Client: What is the target?

Consultant: It is a DUF3800 domain-containing protein from Saccharopolyspora, possibly just one domain of it.

Client: Here is the target sequence: MFVHAYVDESYDLTIGVYILTASIVDLDDAEEIRCALRELHTGNGKLHWHKSNPEHRRRFSKCLSTLPVRHLIVIGRGRLMSSERARRKCMEALLPSLEDMGVNIVMFEARQRVNDRHDINMVDACRRRKLISRLSVIFAPRDHELLLWLPDVACGTVLAAERGEASYLEQLGDSTQLAGIEIR

And here is the starting design, a 65-residue minibinder: SILTDFLENLKKLSIEQLEILLKILKKMEKEAAKSGNDDSEYIVSIMIALVKEQIRMKREEKKEQ

Backbone model:
């Protein structure tokens, strides 16, 4: 069994929240999931949670809830934190859990070169500390990998819940596993 | 999957062999881009990312010797 994870972030530092979500896919299911996403993607190219209205968000969360995907969500909470510091702490929690679940490859949405270098440094630090050993971490642009959509939506449902609208996250039900950490 | 098998094979290569493979893959990526073969370009770009990650992992391991 070969399992990959696709990771995205979402955050609102005004309320002290940083979210890192891994959508975990059995590769035997990957093409079925891509087909479903293509059908959902109706041709306008604006399938990003942040830019979607509530009707689209309900449609996205409903669709996601029917797919054979699990989501591991790390929620970092803290006052006066930076997004990069929060990301590091959340990665330190997320990556070992993914390896323990049998994930082989973790794909992050590529960011700017400086940010990706920071991510690489964080991964290397986790290896030096023996928090992970076998896990490979790679980066790809969103427009190259449709499956990066899964964590975009899942992260969005969690951030919405942190802002007081939990119905989208509730739609995902048992497919989500949440872990909270405090960031000082 | 093809990528998982590729990764397992990469673990058996030396840093020098991986660097040679990286040069080959980068050439293949440019050729795929010129031909407009988006599927090949994408797969090769992922292979490049895996090779780079493996080189980094082996270099860190070597420092601990």
């Amino acid at each position: 069994m070969f399992v990959h994870a696709y990771v995205d972030e979402s955050y609102d530092l005004t309320i002290g929240v940083y979210i890192l979500t891994a959508s975990i896919v059995d590769l035997d299911d990957a093409e079925e999931i891509r087909c479903a996403l293509r059908e959902l993607h109706t041709g306008n190219g604006k399938l990003h949670w942040h830019k979607s209205n509530p009707e689209h968000r309900r449609r996205f969360s409903k669709c996601l809830s029917t797919l054979p995907v699990r989501h591991l969500i790390v929620i970092g909470r803290g006052r006066l934190m930076s997004s990069e510091r929060a990301r590091r702490k959340c990665m330190e929690a997320l990556l070992p859990s993914l390896e323990d679940m049998g994930v082989n490859i973790v794909m992050f949405e590529a960011r700017q070169r400086v940010n990706d270098r920071h991510d690489i440094n964080m991964v290397d630090a986790c290896r030096r500390r023996k928090l992970i050993s076998r896990l490979s971490v790679i980066f790809a642009p969103r427009d190259h990998e449709l499956l990066l959509w899964l964590p975009d939506v899942a992260c969005g449902t969690v951030l919405a819940a942190e802002r007081g609208e939990a119905s989208y996250l509730e739609q995902l039900g048992d497919s989500t596993q949440l872990a909270g950490i405090e960031i000082r | 999957s093809i990528l998982t098998d590729f990764l397992e094979n990469l673990k058996k290569l030396s840093i020098e062999q991986l660097e040679i493979l990286l040069k080959i893959l980068k050439k293949m990526e440019k050729e795929a881009a010129k031909s407009g073969n988006d599927d090949s370009e994408y797969i090769v770009s992922i292979m490049i990312a895996l090779v780079k990650e493996q080189i980094r992992m082996k270099r860190e391991e070597k420092k601990e010797q």

Where does it sit?

Consultant: Binder helix 3 runs across the target's strand residues I105 and S136 to I138, between H144 and E145 at one end and a helix bearing D124, R127 and R128 at the other. Binder helix 1 meets target F2, H4, I105 and S136. All structures and outcomes here come from computation, not from measurement.

Client: If we make E64Q, do we lose affinity?

Consultant: No, predicted affinity is kept, and the starting design remains the reference. Binder E64 forms a salt bridge with target K130, whereas Q64 rests against target R128. Binder L7 also loses touch with target S136. The salt bridge appears dispensable.

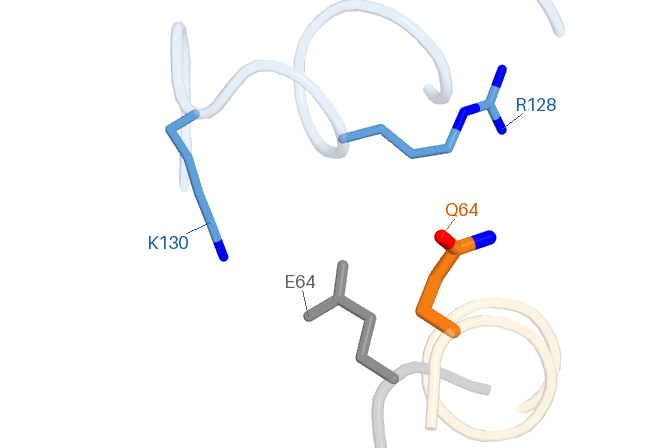
E64Q near target R128 and K130, with the old side chain gray, the new one orange and target residues blue. Each close-up shows one of several predicted models, with close polar atoms joined by dashes; the description keeps to bonds found in a majority of the models.

Client: Explain what D39A+Y42W+A49K does to binding.

Consultant: It is predicted to impair binding, so the reference stands. In the reference, binder Y42 lies against target H144 and hydrogen-bonds to E145, binder A49 touches target I138, and binder D39 has no stable partner. The variant cannot be placed reliably, so its contacts offer no explanation.

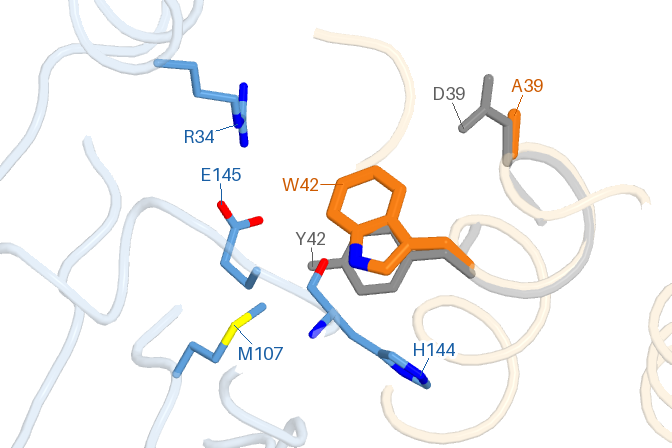
Y42W and D39A overlaid on the reference pose, near target M107, H144 and E145.

Client: Is binding worse or better with Y42W+I43L+E53D+E64Q?

Consultant: Better, by prediction, and this becomes the reference. Binder W42 sets a larger ring against target H144 and E145, trading the hydrogen bond to E145 for one to the H144 backbone. The shorter D53 keeps the salt bridge to target R127 and the hydrogen bond to the V137 backbone. Binder Q64 hydrogen-bonds to target K130, while L43 makes no lasting contact. E64Q alone is neutral, so the gain probably involves the other substitutions, but we cannot say which.

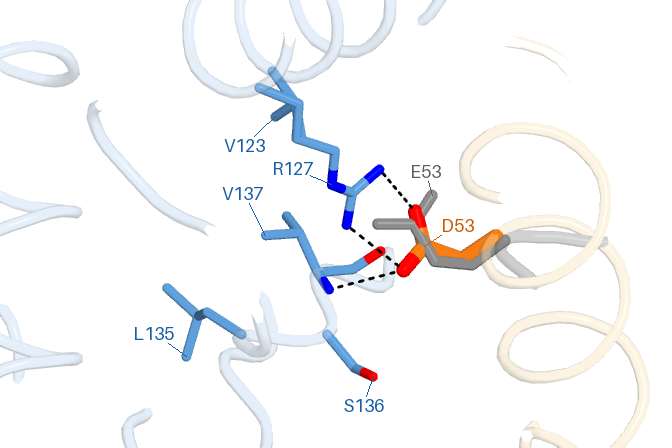
E53D beside target R127, S136 and V137.

Client: Would the I46L+L50M+Q64A variant outcompete the reference?

Consultant: No, it is predicted to lose. Binder L46 still meets target I138, and M50 still meets I105 and I138, but A64 gives up the hydrogen bond to K130. Binder E60 also sits near the like-charged target D124. New contacts, from binder W42 to target M107 and binder D53 to target S136, apparently do not compensate. Altered hydrophobic fit may matter, though no substitution is isolated.

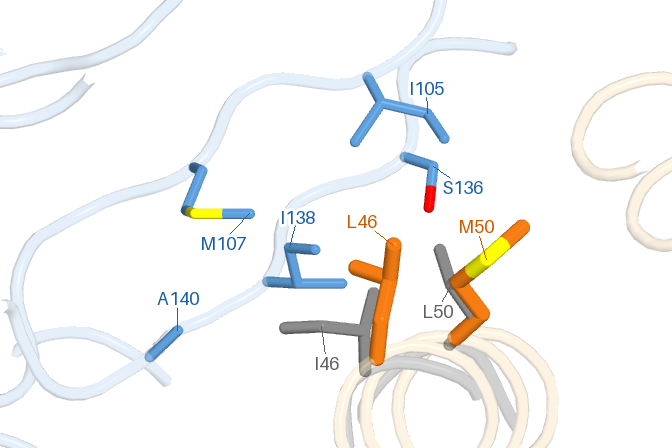
L50M and I46L beside target I105, M107 and I138.

Client: Is T4A+N37D+M47Q+A49K likely to strengthen binding?

Consultant: No, it is predicted to weaken it greatly, and we drop it. No dependable placement emerges. Alanine cannot make binder T4's hydrogen bond to target H4 and offers less surface to F2, which may contribute. But binder A49, next to target I138, changes too, as do N37 and M47, which lack steady target contacts.

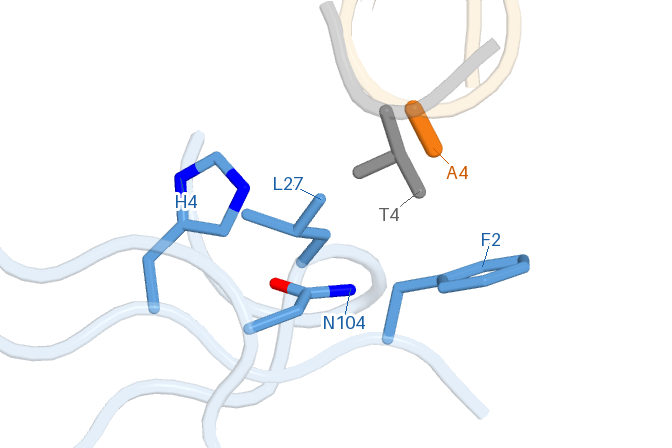
T4A overlaid on the reference pose, near target F2 and H4.

Client: If we make L3M+L7D+L50E, do we lose affinity?

Consultant: Yes, predicted affinity falls steeply, with no trustworthy pose, and the reference stays. Binder L3 has no regular partner, but L7 and L50 both cover target I105, and L50 also covers I138. Burying carboxylates against these hydrocarbon side chains would cost them their water, a plausible cause.

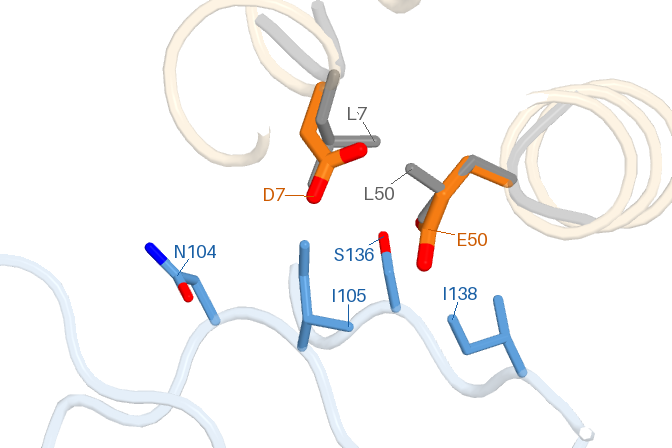
L50E and L7D overlaid on the reference pose, near target I105, S136 and I138.

Client: Explain what K11L+A49T+D53N+E60R does to binding.

Consultant: It severely impairs predicted binding and is set aside. The variant finds no convincing position. In the reference, binder D53 and E60 pair with target R127 and R128. N53 removes one negative charge and R60 reverses the other, which could be costly beside arginines. The changes at binder A49, against target I138, and K11, grazing target R134, cloud the attribution.

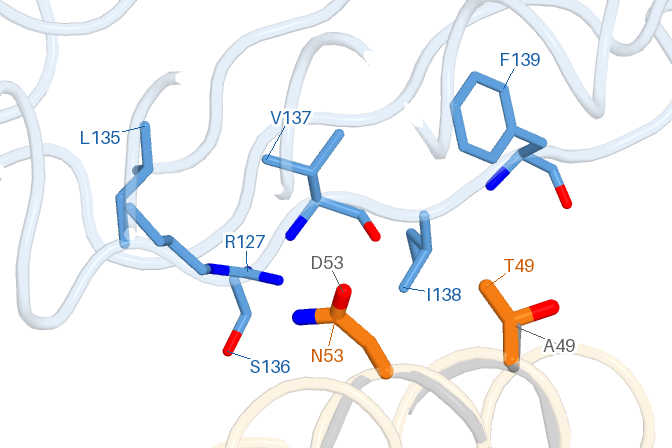
D53N and A49T overlaid on the reference pose, near target R127, V137 and I138.

Client: Is binding worse or better with S1G+R56L+E60M?

Consultant: Much worse in the prediction, so we keep the reference. Binder S1 only brushes target F2 and L27, R56 leans on target I120, and E60 pairs with target R128. Two charged residues facing a largely charged helix become nonpolar, but without a reliable pose the cause stays open.

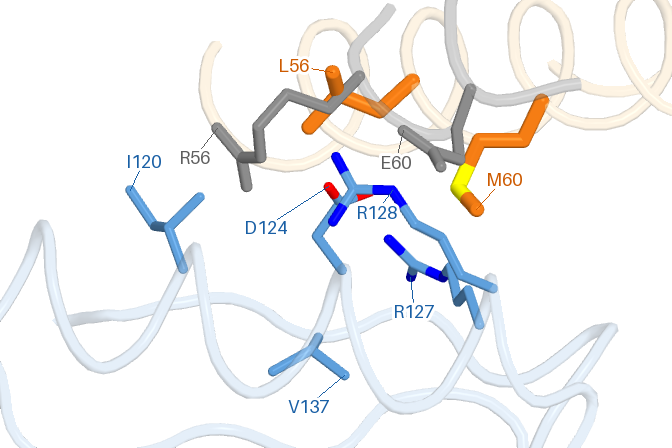
E60M and R56L beside target I120, D124, R127 and R128.

Client: Would the A49L variant outcompete the reference?

Consultant: No, it is predicted to lose by a wide margin. Binder A49 sits against target I138, and with leucine there the model cannot settle on a pose. A branched side chain may fit this spot poorly, but no contacts confirm that.

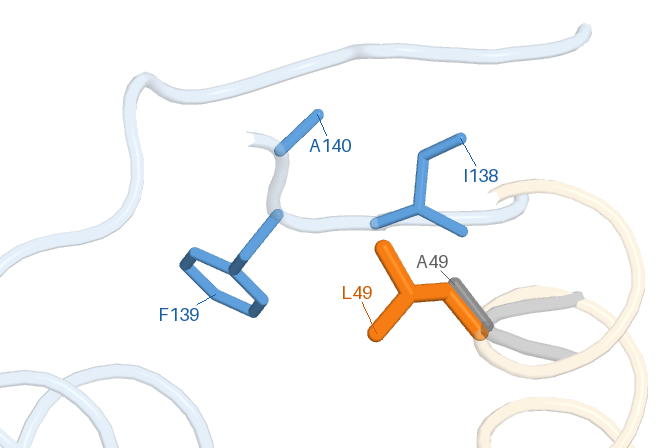
A49L overlaid on the reference pose, near target I138, F139 and A140.

Client: Is E60I likely to strengthen binding?

Consultant: Yes, the predicted gain is large, and this is the new reference. Binder E60's salt bridge to target R128 goes, and I60 nestles against D124, R127 and R128. Binder R56 now lies against target D124, while W42 loses its hydrogen bond to the H144 backbone. Charged residues have hydrocarbon stems, and isoleucine plausibly covers these without bringing a negative charge near D124.

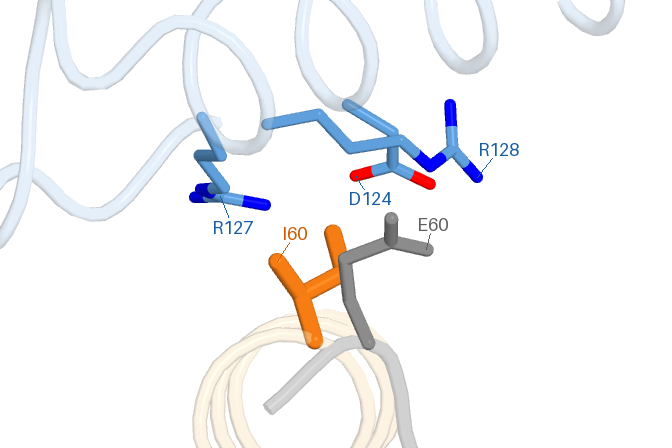
E60I beside target D124, R127 and R128.

Client: If we make K11E+L50A+R56E+Q64M, do we lose affinity?

Consultant: Yes, predicted affinity drops sharply, no credible pose remains, and the reference holds. Binder R56 has a salt bridge to target D124, which glutamate would turn into repulsion. A50 would cover less of target I105 and I138, and M64 cannot replace Q64's side-chain hydrogen bonding, now directed at the target R128 backbone. Binder K11 only skims target R134. The damage may be shared.

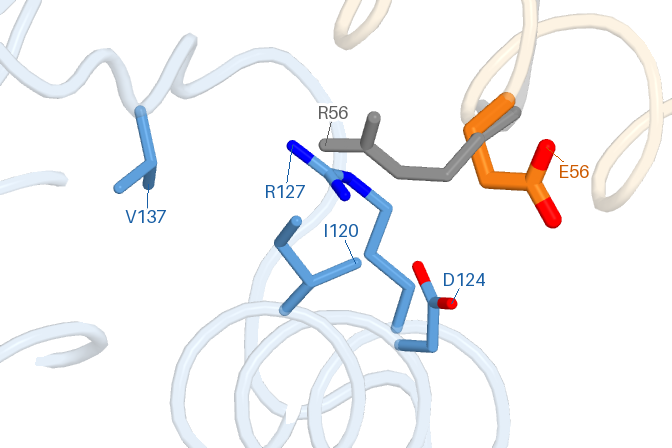
R56E beside target I120, D124 and R127.

Client: Explain what L50N+D53L+I60F+Q64V does to binding.

Consultant: It strongly impairs predicted binding and is not carried forward. The binder adopts another pose. Its N50 leaves target I105 and hydrogen-bonds to the F139 backbone. L53 meets target I120, V123, V137 and F139, but lacks the R127 salt bridge and V137 hydrogen bond. F60 retains only target R127, and V64 has no steady partner. The new hydrophobic contacts seemingly cannot replace what is lost.

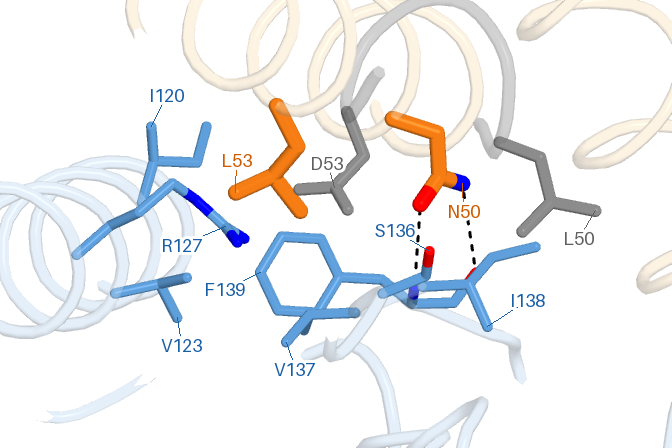
D53L and L50N among target I120, R127, V137, I138 and F139.

Client: Is binding worse or better with E8Q+D38E+A49K?

Consultant: Better, the model predicts, making this the reference. Where binder A49 touches only target I138, K49 stretches along I138, F139 and A140 and hydrogen-bonds to the F139 backbone. Binder Q8 brushes target F2, E38 makes no stable contact, and K11 gains a hydrogen bond to the target R134 backbone. A flexible chain with a polar tip may suit this strand where leucine does not. Still, A49K is never isolated and also appears in two losing rounds, so context seems to matter.

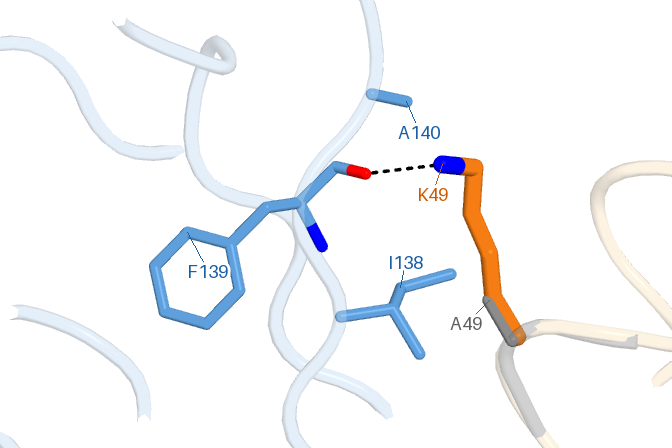
A49K beside target I138, F139 and A140.

Client: Would the I46A variant outcompete the reference?

Consultant: No, the prediction has it losing. Binder I46 presses against target I138, which A46 scarcely reaches. Binder K49 also loses target A140, and K11 its hydrogen bond to R134, although W42 picks up target M107. Hydrophobic bulk here appears to help seat the helix.

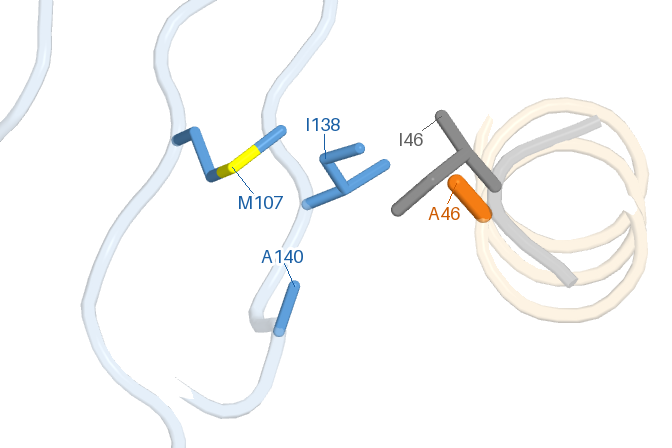
I46A near target M107, I138 and A140.

Client: Is I60D likely to strengthen binding?

Consultant: No, it is expected to weaken it greatly, leaving no reliable pose. Aspartate removes binder I60's nonpolar cover over target D124, R127 and R128 and puts a negative charge near D124. Being shorter than the original glutamate, it may also struggle to reach R128.

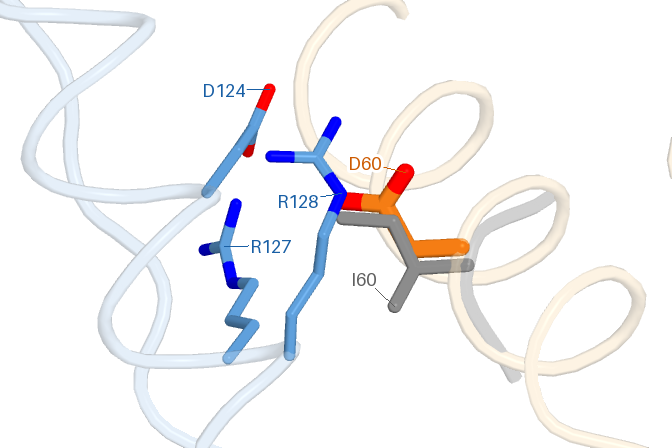
I60D overlaid on the reference pose, near target D124, R127 and R128.

Client: Which design is best overall?

Consultant: The one carrying E8Q+D38E+Y42W+I43L+A49K+E53D+E60I+E64Q, predicted to bind far better than the start, with a confidently modelled interface. Its sequence is: SILTDFLQNLKKLSIEQLEILLKILKKMEKEAAKSGNEDSEWLVSIMIKLVKDQIRMKRIEKKQQ

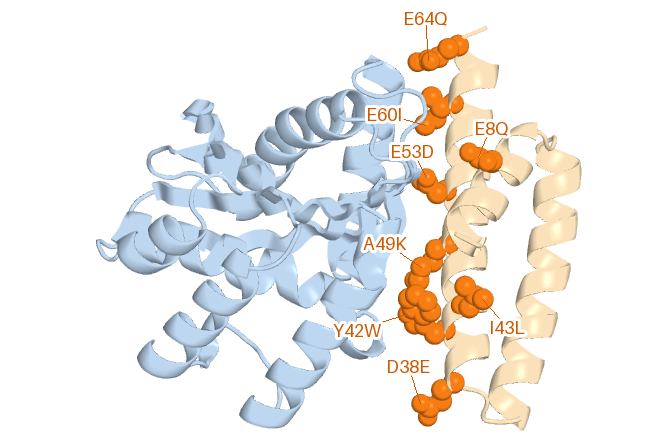
The final complex, target pale blue and binder pale orange, with side chains that differ from the start as orange spheres.

Client: What does this target want from a binder?

Consultant: The predictions most clearly favor isoleucine at binder position 60, against target D124, R127 and R128, and a sizeable hydrophobe at 46, against target I138. Grouped substitutions suggest keeping leucines at 7 and 50 over target I105, an acid at 53 for target R127 and the V137 backbone, and arginine at 56 for target D124. The best design also uses T4 at target H4, an aromatic at 42 against target H144 and E145, and K49 along the strand at target F139, though their separate contributions are uncertain. Position 64 accepts glutamate or glutamine.

The predictions disfavor aspartate at 60, alanine at 46, leucine at 49 in the background tried and, less certainly, acids at 7, 50 or 56 and loss of the charge at 53.